The binder covered a loop-rich surface of OhrB, an organic hydroperoxide resistance protein from Micrococcales. The patch comprised a loop rich in methionine and glycine, a short polar loop, and neighboring strands bearing proline and phenylalanine. Every binding outcome here was deduced from computed structures, with nothing measured experimentally.

Target sequence: MSDPLYTATATSTGNGRSGQVKSDGGRLDLTLAMPPQMGGSGDGTNPEELFAAGFSACFHSALLVAARQDGVALTGSSVTTSVGIGPRENGAFGLSVALRVGLPGLEQEVADRLAERAHQICPYSNATRGNIPVELVAVTDAALEPAAL

Starting binder sequence: DSRLNRLGRAFIELMRRDPERAGELVRELRPELSEEDYALYSNFAMVLFRAAALGEENIEAMMDRYGFTPEQKRIIEDILERLLRRAQ

The two are predicted to dock like this:
């Protein structure tokens, strides 16, 4: 494997999921708290949100690359990532992922193809393939765009 | 069946039934806890979540397996009692 072109570093301190996470250079400086579903206060972010945020941004970039390569004009795009945490058979915990790709106005077959190509390009997709369940759905109906709830 | 088990299972039931309320109670109790006791509770909350996810009813045995001392268990028991009293 070649040397990486870029390496990001983050350090967790204090009490883990109820502690702090900071990146070198300070661009991330986060307070963590467990969500209420896990008995916490919910007054902080958590590892599942951080994974979802990273996967969303990374996949979205891969989606834009796929669209450019295929000469497809986008009138908008979004990637929503849901990360679940639950038990595995040995008592440890595992993740599951659902990716919803918003491609309003595209023909469904085109949207499905772009989403699948993005799934081949995205480093998060490649890191998770064959290890955890990742669902992928492309949505072309404008009514399903992310909006303020 | 230990008091810790009964209180732990009761709070798991609250977490399942009304997670927003459970989170509110933790937030309301937070200022009454030392940093040390809140850190201890945070470690215990991972035990609660594991117990709930795996259907474990003997929470005290899980705490023993994860290295909680008798004093730490007493502190957690007090915290759980205070949370559940606020829920009433």
């Amino acid at each position: 494997m070649s040397d990486p072109l870029y390496t990001a570093t983050a350090t967790s301190t204090g009490n883990g999921r109820s502690g702090q996470v900071k990146s070198d250079g300070g661009r991330l400086d986060l307070t963590l708290a467990m969500p209420p579903q896990m008995g916490g206060s919910g007054d902080g972010t958590n590892p599942e949100e951080l994974f979802a945020a990273g996967f969303s941004a990374c996949f979205h970039s891969a989606l834009l690359v796929a669209a450019r390569q295929d000469g497809v004009a986008l009138t908008g795009s979004s990637v929503t990532t849901s990360v679940g945490i639950g038990p595995r058979e040995n008592g440890a915990f595992g993740l599951s992922v659902a990716l919803r790709v918003g491609l309003p106005g595209l023909e469904q077959e085109v949207a499905d193809r772009l989403a699948e190509r993005a799934h081949q390009i995205c480093p998060y997709s490649n890191a998770t393939r064959g290890n955890i369940p990742v669902e992928l759905v492309a949505v072309t109906d404008a009514a399903l765009e992310p909006a303020a709830l | 069946d230990s008091r810790l088990n009964r209180l732990g299972r009761a709070f798991i039931e609250l977490m399942r039934r009304d997670p927003e309320r459970a989170g509110e109670l933790v937030r309301e109790l937070r200022p009454e806890l030392s940093e040390e006791d809140y850190a201890l509770y945070s470690n215990f909350a991972m035990v609660l979540f594991r117990a709930a996810a795996l259907g474990e009813e003997n929470i005290e045995a899980m705490m023993d397996r994860y290295g909680f001392t008798p004093e730490q268990k007493r502190i957690i028991e007090d915290i759980l009692e205070r949370l559940l009293r606020r829920a009433q």

A script chose the binder mutations, and each trial was built on and compared with the best design so far, the current lead.

## Trial 1: Ser42Asn

Ser42, in the binder's third helix, hydrogen-bonded to target Ser18. With Ser42Asn the modelled interaction got stronger, and this variant became the current lead. Asparagine gave up the hydrogen bond but rested against both Ser18 and Met34 of the target, so its extra reach may have helped bridge their loops.

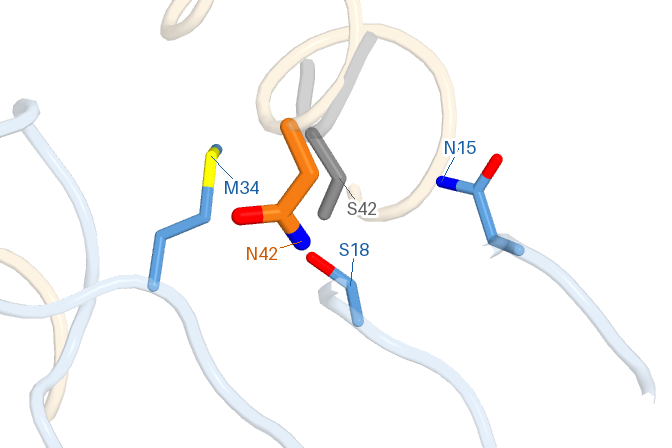
Ser42Asn beside target Asn15, Ser18 and Met34, with the old side chain gray, the new one orange and target residues blue. These views use one predicted model apiece and draw its polar contacts as dashes; a bond that most other predictions lack is treated as absent in the text.

## Trial 2: Ala45Val

One turn along, Ala45Val enlarged a residue lying against target Met34 and Gly39. Computed binding went down, and the mutation was dropped. No reliable pose emerged, leaving it unclear whether the branched side chain crowded this particular interface.

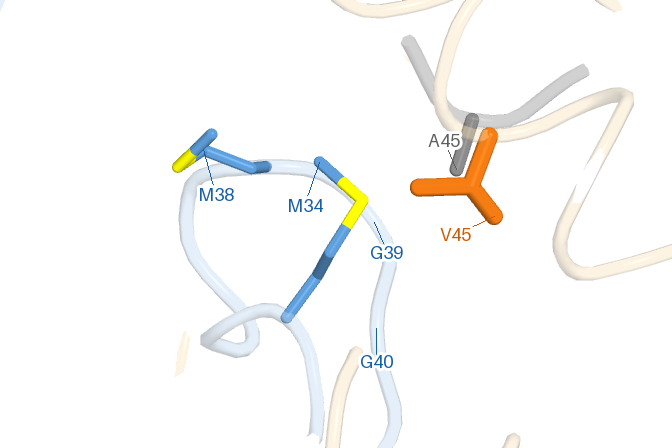
Ala45Val with target Met34, Met38, Gly39 and Gly40.

## Trial 3: Met15Ile + Pro70Glu

Met15, in the first helix, touched target Met38 and Gly39, while Pro70, in the fifth, had no consistent target contact. Met15Ile + Pro70Glu was predicted to boost binding, and both were kept. Ile15 settled against target Gln37, whereas Glu70 still made no lasting contact. That made isoleucine the likelier contributor, although neither mutation was tested alone.

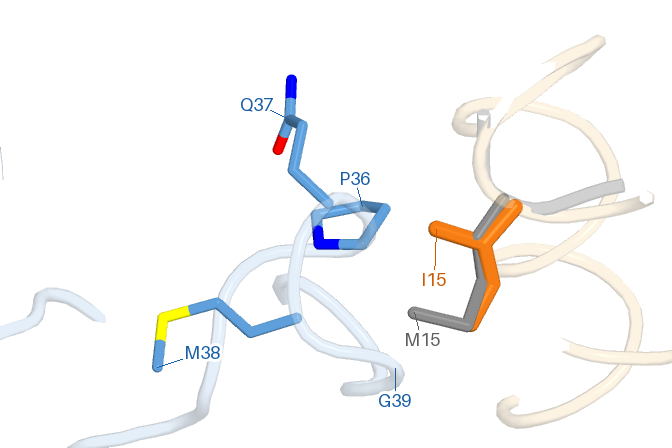
Met15Ile next to target Pro36, Gln37, Met38 and Gly39.

## Trial 4: Val26Thr + Met46Phe + Arg50Ala

Val26, in the second helix, touched target Ser41. In the third, Met46 lay against target Arg17, Met34 and Met38, while Arg50 contacted target Phe93 and hydrogen-bonded to the Gly91 backbone. Val26Thr + Met46Phe + Arg50Ala was expected to reduce affinity sharply and was discarded.

Thr26 added target Gly40, Phe46 added Phe93, and Ala50 retained Phe93 without the hydrogen bond. A rigid ring might have fitted less well than flexible methionine, but the contacts singled out no culprit.

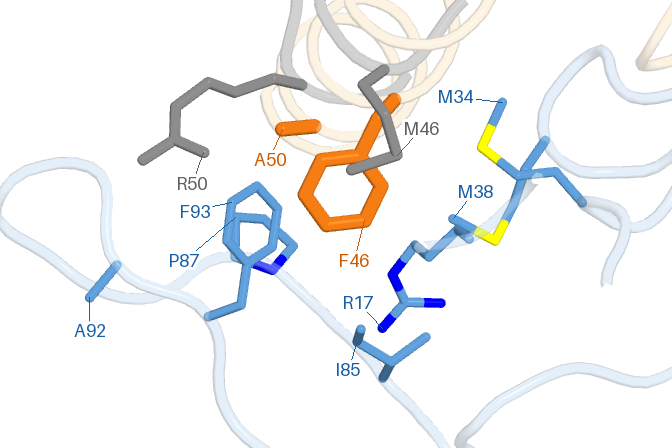
Met46Phe and Arg50Ala among target Arg17, Met34, Met38, Pro87 and Phe93.

## Trial 5: Ile15Ser

Ile15Ser put a small polar residue where isoleucine had leaned on target Gln37. The modelled interaction got weaker, so isoleucine stayed. Ser15 hydrogen-bonded to the backbone of target Pro36, but binder Phe49 shifted from target Phe93 toward Gln37 and Gly39, and binder Ala39 lost its backbone bond to target Asn15. The new bond apparently could not make up for the lost nonpolar bulk.

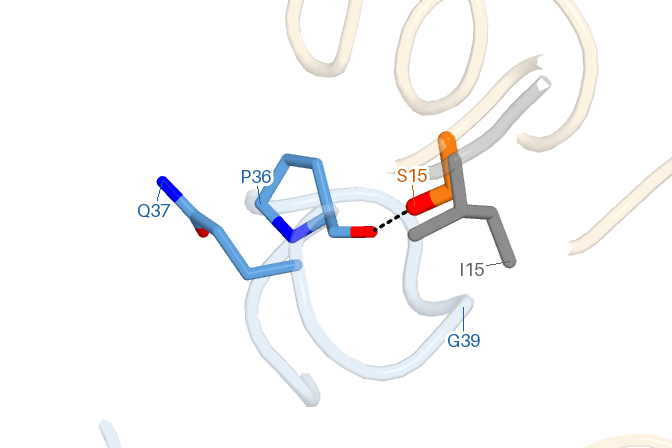
Ile15Ser near target Pro36, Gln37 and Gly39.

## Trial 6: Ile15Tyr + Gly23Arg

Ile15 sat against target Gln37, and Gly23, in the second helix, only grazed target Pro36, Gly40 and Ser41. With Ile15Tyr + Gly23Arg, computed binding went down steeply, and neither was kept. The binder could not be placed with confidence. Either large side chain might have obstructed its approach to the loop.

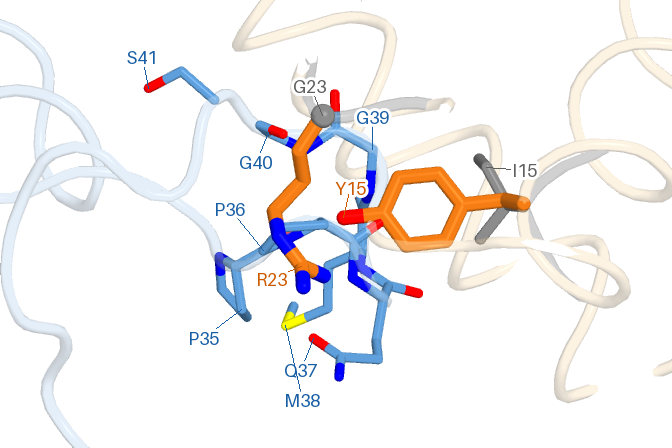
Ile15Tyr and Gly23Arg overlaid on the earlier pose, along the target loop from Pro35 to Ser41.

## Trial 7: Val26Leu + Arg27His + Tyr38Asn

Binder Val26 touched target Ser41, Arg27 met both Ser41 and Asp43, and Tyr38, in the third helix, just brushed Ser41. Val26Leu + Arg27His + Tyr38Asn was expected to hurt badly, leaving the current lead unchanged. There was no dependable pose to inspect. Histidine is shorter than arginine and mostly uncharged, so it may have suited the acidic target Asp43 less well, though the other mutations could also have mattered.

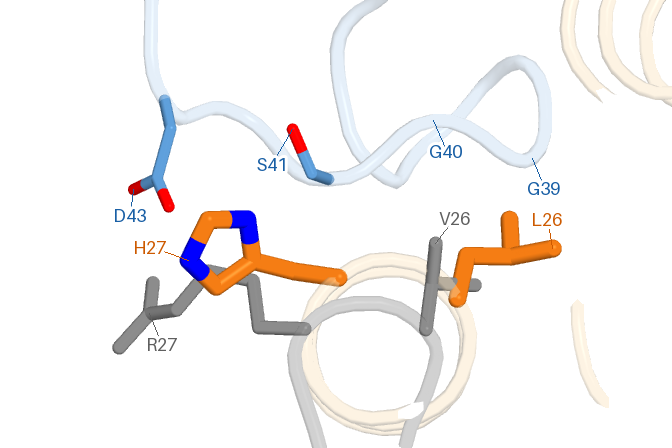
Arg27His and Val26Leu superimposed on the earlier pose, by target Gly39, Gly40, Ser41 and Asp43.

## Trial 8: Gly23Ala + Ala39Asp + Phe49Met

Gly23 skimmed the target loop, Ala39 hydrogen-bonded through its backbone to target Asn15, and Phe49, in the third helix, lay on target Met38 and Phe93. Gly23Ala + Ala39Asp + Phe49Met was expected to enhance affinity, and all three entered the current lead.

Ala23 nestled against target Pro36 and Ser41, Asp39 kept the backbone bond while also resting on Asn15, and Met49 retained only Met38. Binder Ile15 additionally reached target Gly39, and binder Glu20 reached Pro36. Alanine may have filled a small gap and steadied its helix, but the credit belonged to the set.

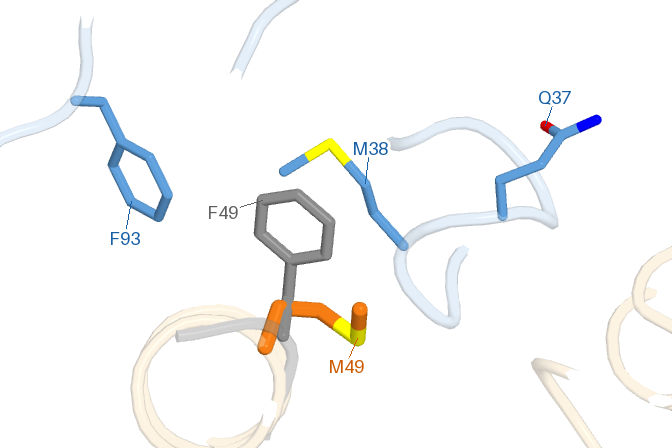
Phe49Met beside target Gln37, Met38 and Phe93.

## Trial 9: Ile15Asp

Ile15 now covered target Gln37 and Gly39, and Ile15Asp introduced a negative charge there. It was predicted to diminish binding greatly and was rejected. No convincing pose remained. Plausibly, aspartate removed nonpolar packing and was costly to shield from water without a positive partner.

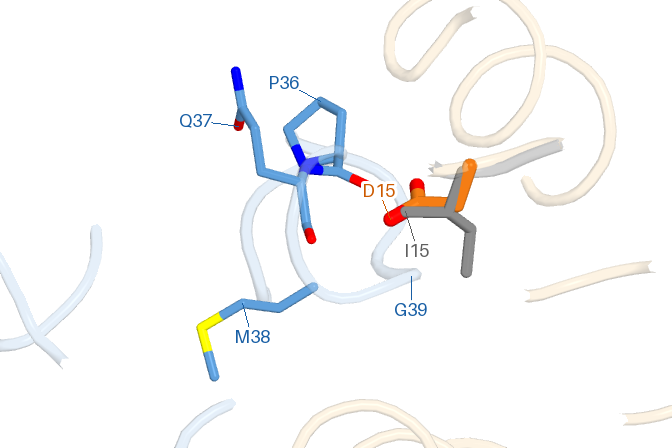
Ile15Asp laid onto the earlier pose, near target Pro36, Gln37, Met38 and Gly39.

## Trial 10: Glu20Ile + Asn42Asp + Ala45Gly

Binder Glu20, in the second helix, touched target Pro36, while Asn42 touched target Ser18 and Ala45 touched Met34. The modelled interaction got much weaker with Glu20Ile + Asn42Asp + Ala45Gly, and the set was abandoned. Without a trustworthy pose the cause stayed open. Candidates included the new charge at 42 and a helix-loosening glycine at 45.

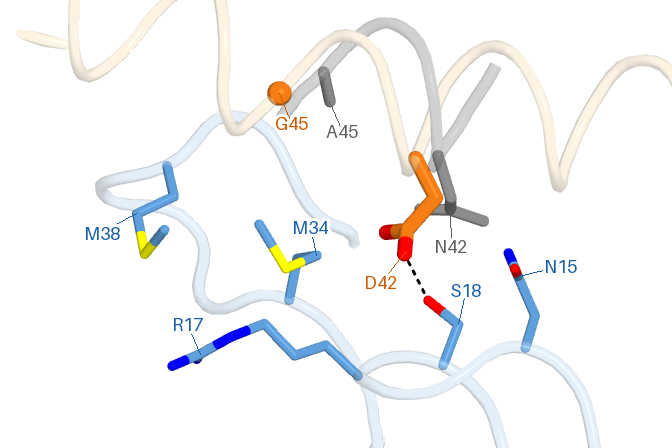
Asn42Asp and Ala45Gly with target Asn15, Arg17, Ser18, Met34 and Met38.

## Trial 11: Ile15Ala

Ile15Ala trimmed the side chain covering target Gln37 and Gly39 to a methyl group. Computed binding went far down, and isoleucine was retained. The placement of the binder became uncertain. Alongside serine and aspartate, this suggested that position 15 needed aliphatic bulk, and that merely being nonpolar was insufficient.

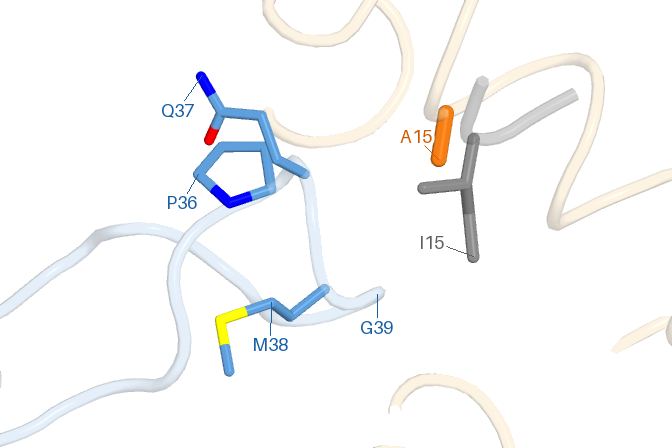
Ile15Ala facing target Pro36, Gln37, Met38 and Gly39.

## Trial 12: Ala45Val

Ala45Val was tried again on the updated lead, where Ala45 touched target Met34. This time computed binding was essentially unchanged, and alanine stayed. Valine made the same Met34 contact. Its tolerance evidently depended on the intervening mutations, perhaps including the flexible Met49 one helical turn away.

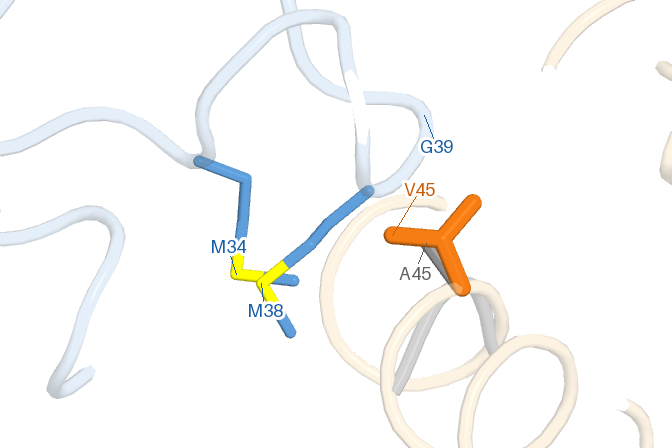
Ala45Val alongside target Met34, Met38 and Gly39.

## Trial 13: Pro19Ile

Pro19, early in the second helix, lay against target Pro36 and Gln37. Pro19Ile was expected to reduce affinity severely and was not adopted.

Isoleucine kept both partners, but binder Ile15 lost target Gly39, Glu20 lost Pro36, and Ala23 lost Ser41. Other contacts formed, from binder Val26 to target Gly40, Asn42 to Met34, and Arg50 to the Arg88 backbone. Proline's rigid ring had probably helped hold its neighbors against the loop.

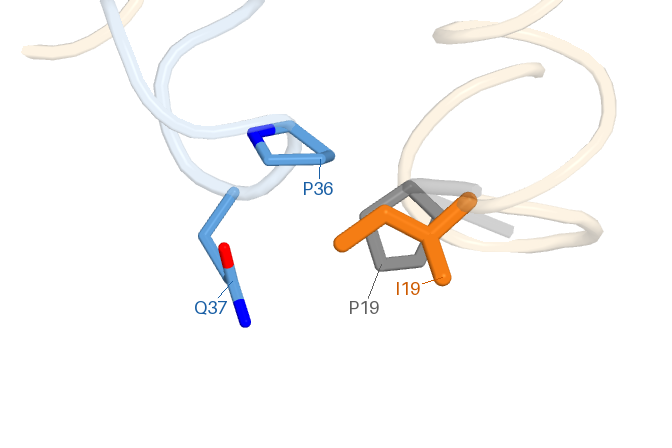
Pro19Ile against target Pro36 and Gln37.

## Trial 14: Ala45Trp + Arg50Glu

Ala45 touched target Met34, while Arg50 contacted target Phe93 and bonded to the Gly91 backbone. Ala45Trp + Arg50Glu was predicted to diminish binding drastically, so the current lead stood. No credible pose was found. Tryptophan may have been too large for its spot, and glutamate could not donate a hydrogen bond to a backbone carbonyl, but their effects were not separated.

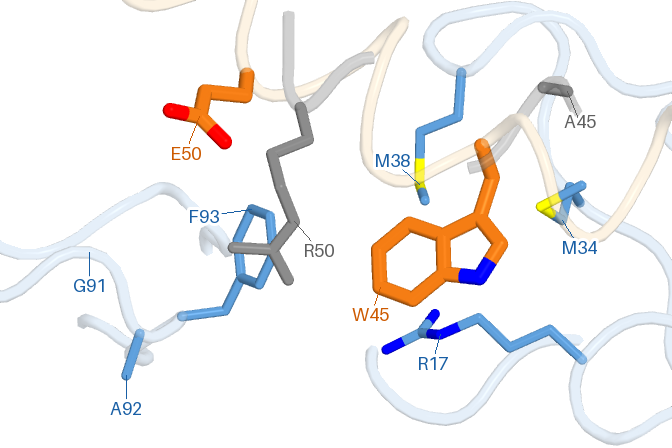
Ala45Trp and Arg50Glu amid target Arg17, Met34, Met38, Gly91 and Phe93.

## Trial 15: Asn42Thr

Asn42Thr placed a hydroxyl where asparagine had rested on target Ser18. The modelled interaction held about level, and asparagine remained. Thr42 both touched and hydrogen-bonded to Ser18, while binder Arg50 picked up target Pro87 and backbone bonds to Arg88 and Ala92. As with the original serine, a hydrogen bond to Ser18 offered no evident advantage over asparagine's packing.

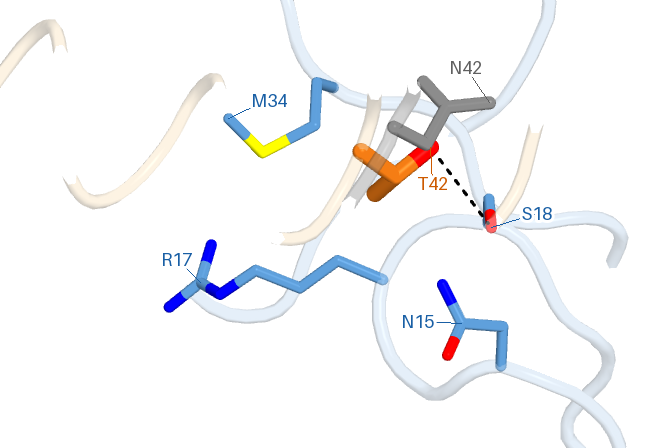
Asn42Thr near target Asn15, Arg17, Ser18 and Met34.

## Trial 16: Arg50Ala

Arg50Ala, on its own, shortened the residue that lay on target Phe93 and bonded to the Gly91 backbone. It was expected to help and was carried forward.

Ala50 still touched Phe93. Binder Tyr66, in the fourth helix, now rested on target Gly91 and took over the backbone bond, and binder Ala45 regained target Gly39. Removing the long arginine probably let Tyr66 approach. This also pointed suspicion in trial 4 toward Val26Thr or Met46Phe, although the background differed.

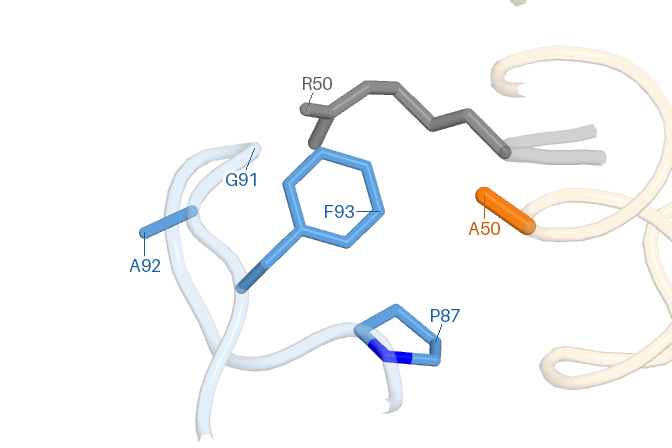
Arg50Ala by target Pro87, Gly91, Ala92 and Phe93.

## What the predictions favored

The best design carried Met15Ile + Gly23Ala + Ala39Asp + Ser42Asn + Phe49Met + Arg50Ala + Pro70Glu. Its modelled interaction was much stronger than the starting binder's, with a confidently predicted interface.

Final binder sequence: DSRLNRLGRAFIELIRRDPERAAELVRELRPELSEEDYDLYNNFAMVLMAAAALGEENIEAMMDRYGFTEEQKRIIEDILERLLRRAQ

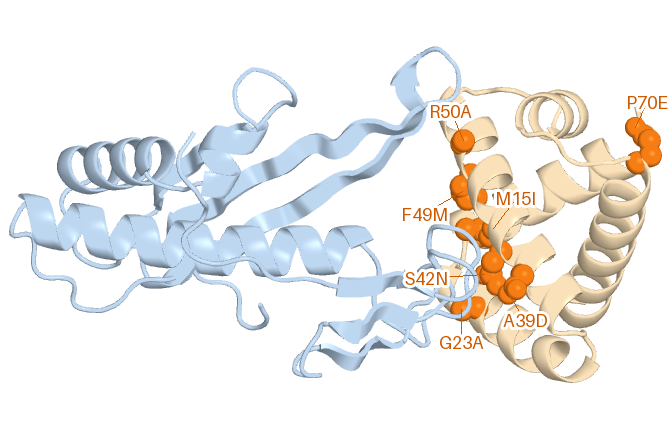
The whole final complex, with the target pale blue, the binder pale orange and side chains differing from the start as orange spheres.

Along the target loop from Pro36 to Asp43, the predictions favored a bulky aliphatic residue at binder position 15 and proline at 19. Small Ala23 and long, basic Arg27 continued that edge, although neither was tested alone. At the target's Asn15 and Ser18 loop, neutral asparagine or threonine suited binder position 42, flanked by Asp39 and Asn43 contacting Asn15.

The nonpolar center rested on binder Met46 and Met49 against target Met38, beside a small residue at 45. Toward the strands, the predictions preferred alanine at 50 over target Phe93, with binder Ala53 and Leu54 on target Pro87. Binder Tyr41 and Tyr66 hydrogen-bonded to the backbones of target Gly39 and Gly91, respectively.

The clearest things to avoid were small or acidic residues at binder position 15 and isoleucine in place of Pro19. Large side chains at 23 or 45 and aromatics at 15 or 46 were also suspect, but appeared only in combinations. Extra hydrogen bonds alone did not reliably raise computed binding.